Researcher: The target is a Crp/Fnr family transcriptional regulator from Pediococcus acidilactici.

Target sequence: MYFLKEGHVKVTAMNAEGDLTYLSFLTPQAIFPLRGILNGEEYCYNSIAITDLEVYIVPVTEIRRVIIHNYACLVSFIQRMERLIERTTSLIEQTTSSNATQRVCQVLSGLKAEYGQKRGTVRQIPFQILLKDLAVLSGTTTETVTTVVKQLQQQNKIRYSRKLISFI

Starting minibinder: GYYRLRPPLTESNPEEAIQDAVAEGLDISPLSEEEMLAEYAELLAKRQGESKPKPVTLEEFLQSVDWH

Predicted complex (target, then binder):
């Protein structure tokens, strides 16, 4: 299994038609894959390096041994699984309860909070994000995302250039 | 064992890039558990703005990482 020391990874899943149905960003201190540690189940996501990477390879057998023999590690591992379930549930609830424009703005606010870095007078996400990535994250169409991004740029609230998002 | 790896930048899947680099022996170096944990402690100290890293056990490492 791998520990991400430096760089960023985009994790995706697709349905049978080839549509992007899941998207997540891995940042430094991510350890992956979660699956197969306890029961050896195979789980298939597509992962794309979106920057240069530096990783550690860690032995699954030693990691598993520590988790199953250390109560605090096992509880922490279970709590992480609960948080992953909660994030998935929240995405489903947002898609059914909010309008598309509101969801795009909420996603942008979340990305700013989680990944935004100071770049002079603005905060910038330090990796490229596609408009279709924003569409998956917000549960809407690329056309709707494009419209919202253009409106926010016209209002001088964001800049989207060369696939980089800056918050003014 | 533990290994440090710097996969070549590609547009391919990072799992594939890592597997290919391991299979070809490219930019891979072995390290002990103690060396890996010491490097992680330095990373934490730098990220937290501390001048001196605090020792980290494997149990503490596993409780602090972001599982995916």
């Amino acid at each position: 299994m791998y520990f991400l020391k430096e760089g960023h990874v985009k994790v995706t899943a697709m349905n049978a038609e080839g549509d992007l149905t899941y998207l997540s960003f891995l940042t430094p201190q991510a350890i992956f894959p979660l699956r197969g540690i306890l029961n050896g189940e195979e789980y298939c996501y597509n992962s794309i390096a979106i920057t240069d990477l530096e990783v550690y390879i860690v032995p699954v057998t030693e990691i598993r041994r520590v988790i199953i023999h250390n109560y605090a590690c096992l509880v922490s591992f279970i709590q992480r699984m609960e948080r992953l379930i909660e994030r998935t549930t929240s995405l489903i609830e947002q898609t059914t309860s909010s309008n598309a424009t509101q969801r795009v703005c909420q996603v942008l606010s979340g990305l700013k909070a989680e990944y935004g870095q100071k770049r002079g007078t603005v905060r910038q996400i330090p990796f490229q994000i596609l408009l279709k990535d924003l569409a998956v994250l917000s549960g809407t169409t690329t056309e709707t995302v494009t419209t919202v991004v253009k409106q926010l740029q016209q209002q001088n609230k964001i800049r989207y250039s060369r696939k980089l998002i800056s918050f003014i | 064992g533990y290994y440090r790896l710097r996969p070549p930048l590609t547009e391919s899947n990072p799992e594939e890039a890592i597997q290919d680099a391991v299979a070809e022996g490219l930019d891979i170096s072995p390290l002990s558990e103690e060396e890996m944990l010491a490097e992680y402690a330095e990373l934490l100290a730098k990220r937290q703005g501390e001048s001196k890293p605090k020792p980290v056990t494997l149990e503490e490492f596993l409780q602090s990482v972001d599982w995916h």

Modeller: All structures and outcomes here are computed predictions, with no measured affinities behind them.

Researcher: What does p.Glu16Ile do to the binder?

Modeller: It is expected to enhance affinity. Neither side chain at this loop position holds a steady target contact, so the benefit may be indirect. Nearby, binder Ser12 gains a hydrogen bond to the backbone of target Tyr45, and binder Pro14 settles against target Met1. This becomes the best design so far.

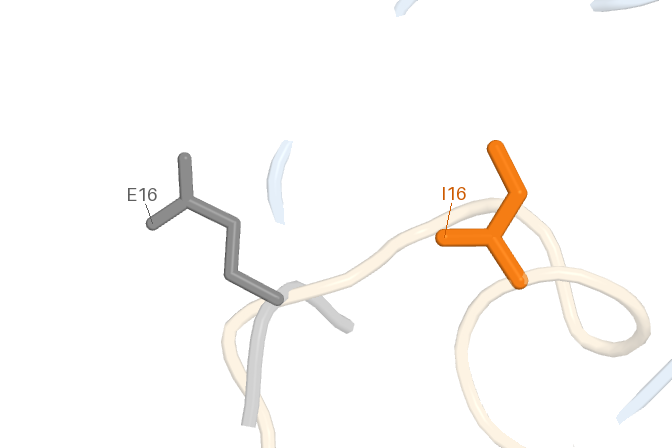
Binder p.Glu16Ile, with the old side chain gray and the new orange; target residues, blue in close-ups, are too distant to appear. In every panel, a dashed line is a polar contact in that particular model; the description keeps to bonds found in a majority of the models.

Researcher: What about adding p.Leu62Tyr + p.Gln63Lys + p.His68Gln?

Modeller: The modelled interaction gets weaker. In the third helix, binder Tyr62 reaches more hydrophobic target residues than leucine, but Lys63 loses target Cys73. The terminal Gln68 gives up target Ala30 and hydrogen-bonds to target Arg87. No single replacement can be blamed, and Ile16 remains the only change kept.

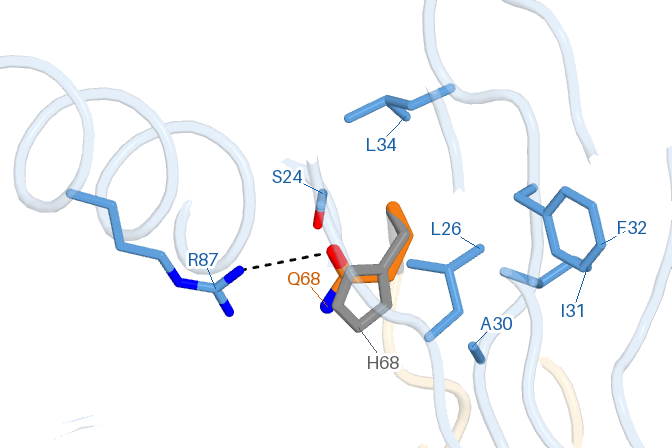
Binder p.His68Gln near target Leu26, Ala30, Ile31 and Arg87.

Researcher: And p.Glu59Asp + p.Trp67Phe + p.His68Gly?

Modeller: That is predicted to be damaging. Near the binder's end, Trp67 fills a largely hydrophobic target pocket, and the smaller phenylalanine no longer reaches its Met1, Ile63 or Ile67. Binder Gly68 keeps only a backbone hydrogen bond, while Asp59 loses target Cys73. Reduced packing is a plausible cause.

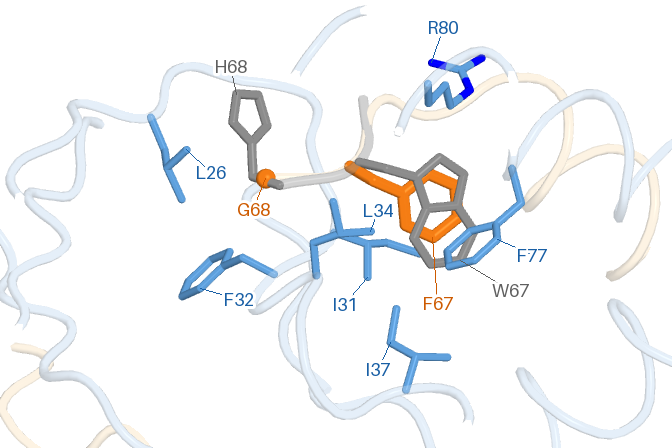
Binder p.Trp67Phe + p.His68Gly beside target Ile31, Leu34, Ile37 and Phe77.

Researcher: How does p.Leu9Met + p.Asp66Glu fare?

Modeller: It is predicted to be tolerated, without a gain worth keeping. The binder's loop residue 9 shifts from target Tyr2 and Leu53 to the stretch from Ala49 to Asp52. Binder Glu66 retains the negative charge and the salt bridge to target Arg80.

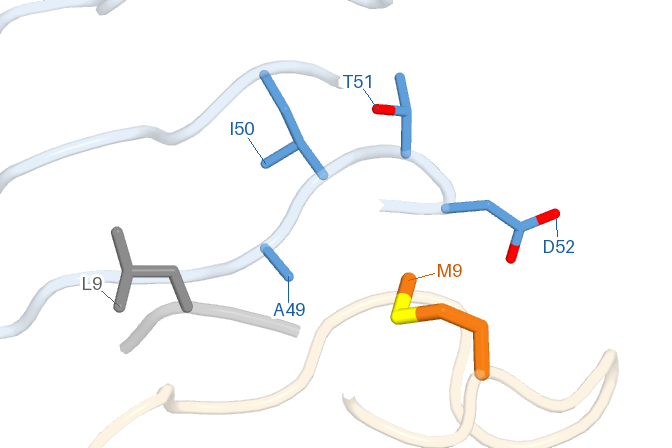
Binder p.Leu9Met beside target Ala49, Ile50, Thr51 and Asp52.

Researcher: What happens with p.Leu5Glu?

Modeller: It is expected to reduce affinity sharply, and no reliable bound arrangement emerges. Binder Leu5 lies in a strand, pairing backbones with target Val55 and resting against it. A charge in these hydrophobic surroundings probably costs too much to strip of water.

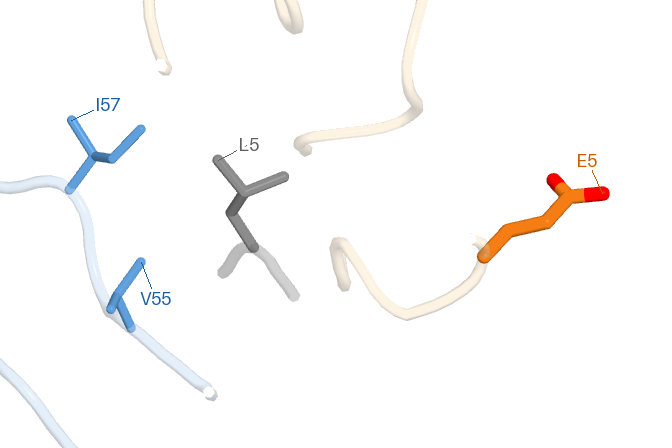
Binder p.Leu5Glu overlaid on the earlier pose, near target Val55 and Ile57.

Researcher: And p.Leu5Ile + p.Glu33Leu + p.Trp67Leu?

Modeller: The modelled interaction gets much weaker. Binder Ile5 keeps the strand pairing, and Leu33 removes a negative charge near target Glu62. However, binder Leu67 loses target Met1, Ile37, Ile63 and Ile67. I suspect the underfilled pocket, though this variant cannot isolate it.

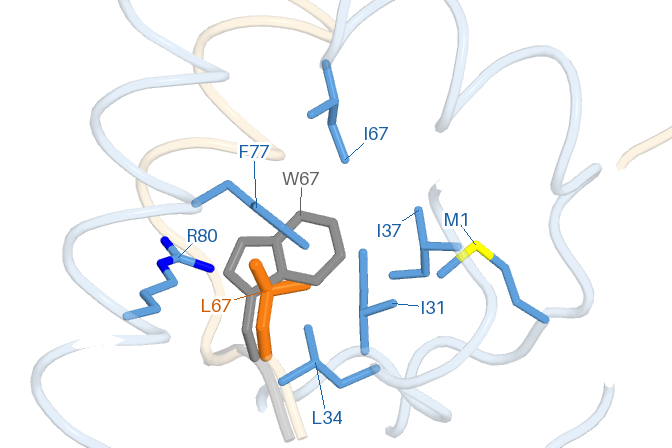
Binder p.Trp67Leu amid target Ile31, Leu34, Phe77 and Arg80.

Researcher: What about p.Met36Leu, in the second helix?

Modeller: It is expected to reduce affinity. Both side chains lie against target Tyr56, so the contacts offer no clear explanation. Flexible methionine may fit the ring better than branched leucine, and it stays.

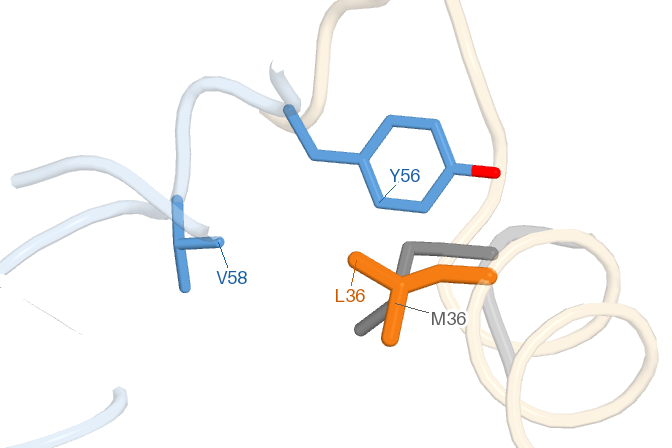
Binder p.Met36Leu near target Tyr56 and Val58.

Researcher: How about p.Thr10Val + p.Tyr40Glu?

Modeller: The pair is predicted to be severely damaging, leaving no trustworthy pose. The binder's loop residue Thr10 only grazes target Ser47, whereas its helical Tyr40 contacts target Phe3 and hydrogen-bonds to target Gln29. Swapping that aromatic ring for a charge seems the likelier problem.

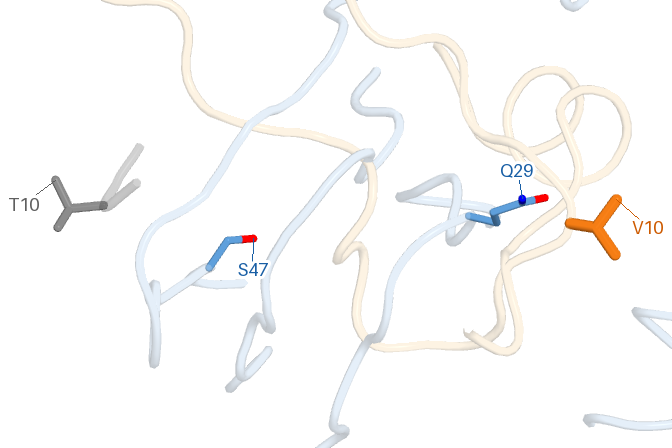
Binder p.Thr10Val overlaid on the earlier pose, with target Gln29 and Ser47.

Researcher: What comes of p.Arg4Val + p.Leu9Phe + p.Val65Lys?

Modeller: Predicted affinity falls steeply, with no dependable placement. Three sites change together: binder Arg4 lay against target Glu54 and Tyr56, Leu9 against target Tyr2 and Leu53, and Val65 against target Phe3 and Ile31. Lysine seems ill suited to that last hydrophobic patch, but any of them could be responsible.

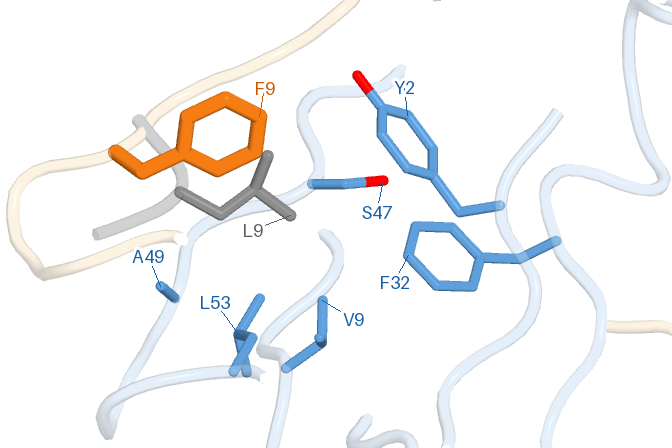
Binder p.Leu9Phe near target Tyr2, Phe32, Ala49 and Leu53.

Researcher: And p.Leu5Met + p.Asp66Gly?

Modeller: The modelled interaction becomes far weaker, and the pose is uncertain. Glycine cannot form binder Asp66's salt bridge to target Arg80 and may loosen the tail. Methionine might also fit poorly beside target Val55.

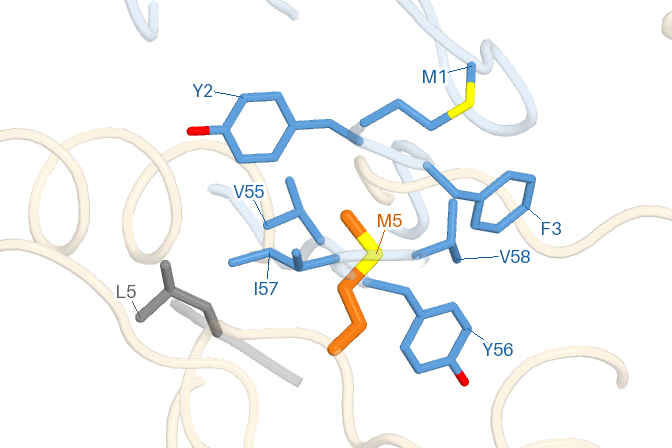
Binder p.Leu5Met overlaid on the earlier pose, near target Val55, Tyr56 and Ile57.

Researcher: What does p.Leu5Ala + p.His68Gln give?

Modeller: This is predicted to be advantageous. Binder Ala5 loses side-chain contact with target Val55 but preserves the backbone pairing, while Gln68 keeps histidine's contacts. Elsewhere, binder Arg4 and Glu15 form salt bridges with target Glu54 and Lys10, respectively. A small side chain may help the strand settle, though that is unproven. Both replacements join Ile16 in the best design so far.

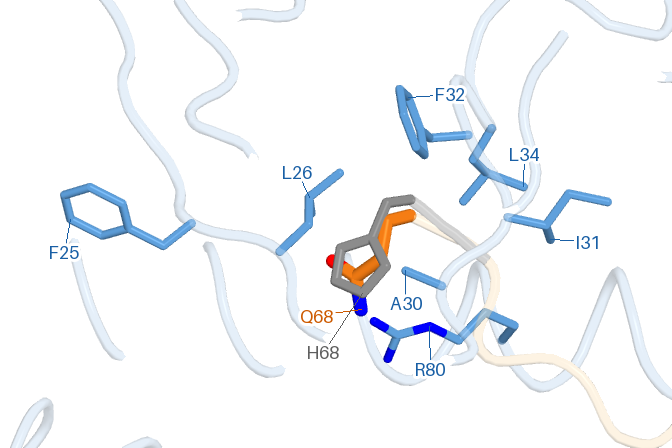
Binder p.His68Gln beside target Leu26, Ala30 and Ile31.

Researcher: From there, what about p.Glu39Gln + p.Tyr40Arg?

Modeller: It is expected to reduce affinity greatly, with no credible complex. In the second helix, binder Glu39 formed a salt bridge with target Lys5 and a hydrogen bond with target Tyr56. Glutamine lacks its charge, and arginine removes the ring facing target Phe3. Either loss could matter.

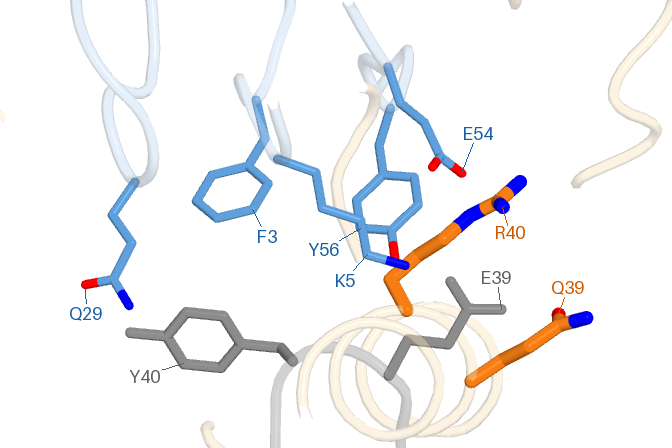
Binder p.Glu39Gln + p.Tyr40Arg overlaid on the earlier pose, near target Phe3, Lys5 and Tyr56.

Researcher: And p.Pro7Ile + p.Ala17Pro + p.Leu44Gln?

Modeller: The modelled interaction gets stronger. Unlike proline, binder Ile7 has a backbone NH, and it adds a backbone hydrogen bond with target Leu53 while still nestling against it. Binder Pro17, in a loop, and Gln44, in the second helix, only brush the target. Longer strand pairing is thus the likeliest reason, though it is not isolated. All three carry forward.

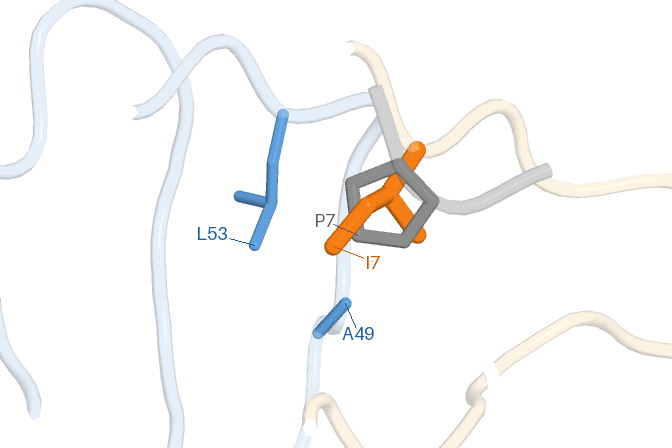
Binder p.Pro7Ile beside target Ala49 and Leu53.

Researcher: How does p.Tyr2Leu + p.Ile18Leu + p.Val65Tyr compare?

Modeller: It is predicted to be damaging relative to that design. Binder Leu2 loses target Pro59, and Leu18, in the first helix, loses target Val9 and Leu53. Binder Tyr65 adds contacts with target Gln29 and Ala30, apparently too little to compensate.

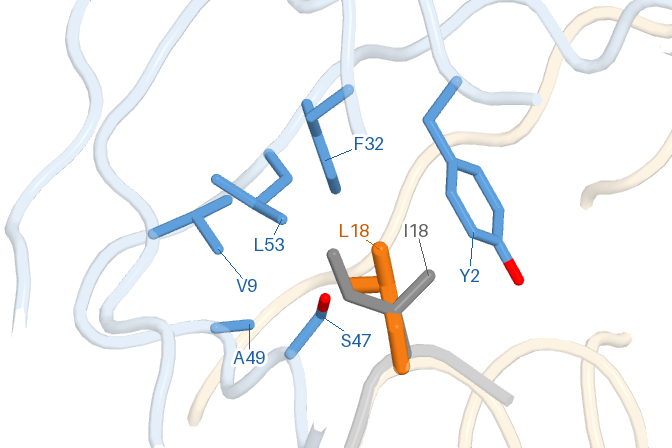
Binder p.Ile18Leu near target Tyr2, Val9, Phe32 and Leu53.

Researcher: What about p.Leu43Met?

Modeller: Expected affinity is essentially unchanged. This second-helix binder residue still touches target Lys5 and now reaches target Phe3. Either nonpolar side chain seems adequate, and leucine stays.

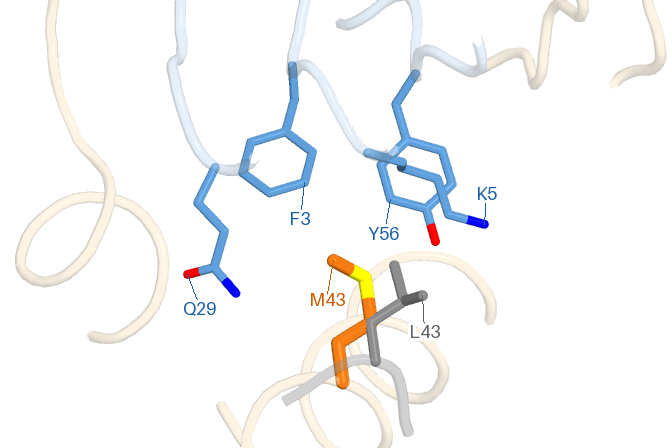
Binder p.Leu43Met beside target Phe3 and Lys5.

Researcher: And p.Leu31Lys + p.Glu59Ile + p.Gln68Ala?

Modeller: They are predicted to be tolerated, and are not kept. The binder's loop residue 31 still meets target Tyr56, probably through lysine's hydrocarbon stem. Binder Ile59 retains target Asn70 and Cys73 but loses Val66. Binder Ala68 keeps its backbone hydrogen bond with target Ile31 and adds one with Leu34.

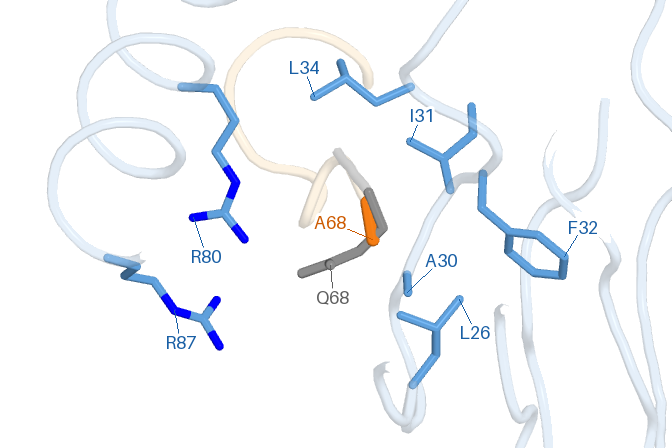
Binder p.Gln68Ala near target Leu26, Ile31 and Leu34.

Researcher: What does p.Gln68His do?

Modeller: The modelled interaction stays about level. Histidine adds contact with target Ala30 and keeps the backbone bond to target Ile31, so Gln68 is retained. This hints that binder Ala5 drove the earlier paired gain, although the background has since changed.

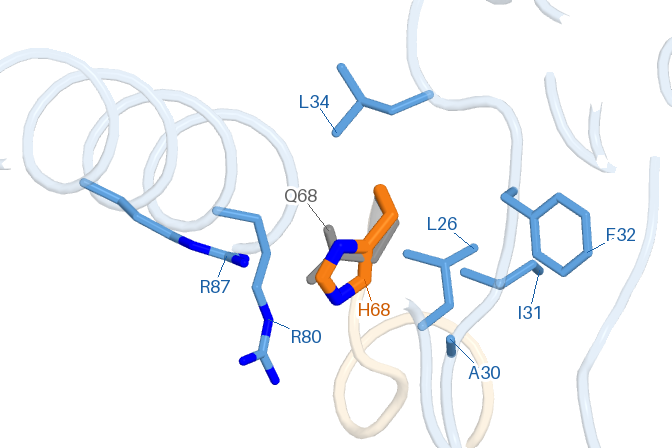
Binder p.Gln68His near target Leu26, Ala30 and Ile31.

Researcher: Which design is best overall?

Modeller: The one carrying p.Leu5Ala + p.Pro7Ile + p.Glu16Ile + p.Ala17Pro + p.Leu44Gln + p.His68Gln. Its predicted interaction is much stronger than the starting design's, with a confidently modelled interface.

Final sequence: GYYRARIPLTESNPEIPIQDAVAEGLDISPLSEEEMLAEYAELQAKRQGESKPKPVTLEEFLQSVDWQ

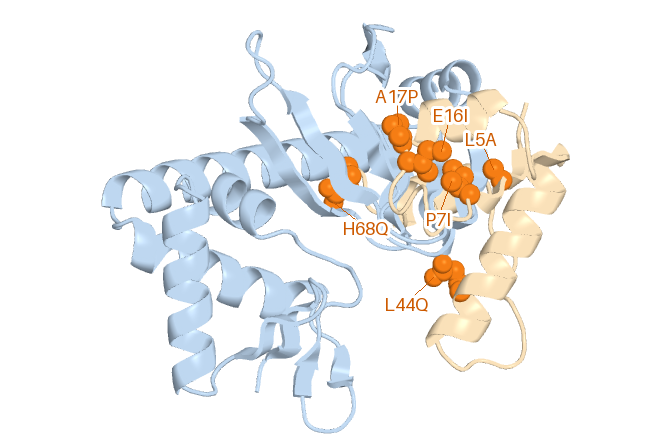
The final complex, with the target pale blue, the binder pale orange and changed side chains as orange spheres.

Researcher: What does this target want from a binder?

Modeller: The predictions favor a binder strand whose residues 3, 5 and 7 pair with the backbones of target Ile57, Val55 and Leu53. Position 5 does well with small alanine and poorly with glutamate, while 7 appears to benefit from a hydrophobic residue with a backbone NH. Binder Ile16 and Ile18 also bond to the target's backbone, with Ile18 covering a hydrophobic patch.

In the second helix, they favor Met36 against target Tyr56, acidic Glu39 opposite target Lys5, and aromatic Tyr40 against target Phe3. In the tail, they favor nonpolar Val65, an acid at 66 for target Arg80, and bulky Trp67 in the pocket. Binder positions 31, 43 and 68 appear more permissive.

The changes to avoid, judging mostly from combined replacements, are shrinking Trp67, removing the acids at 39 or 66, and putting charges at 5, 40 or 65.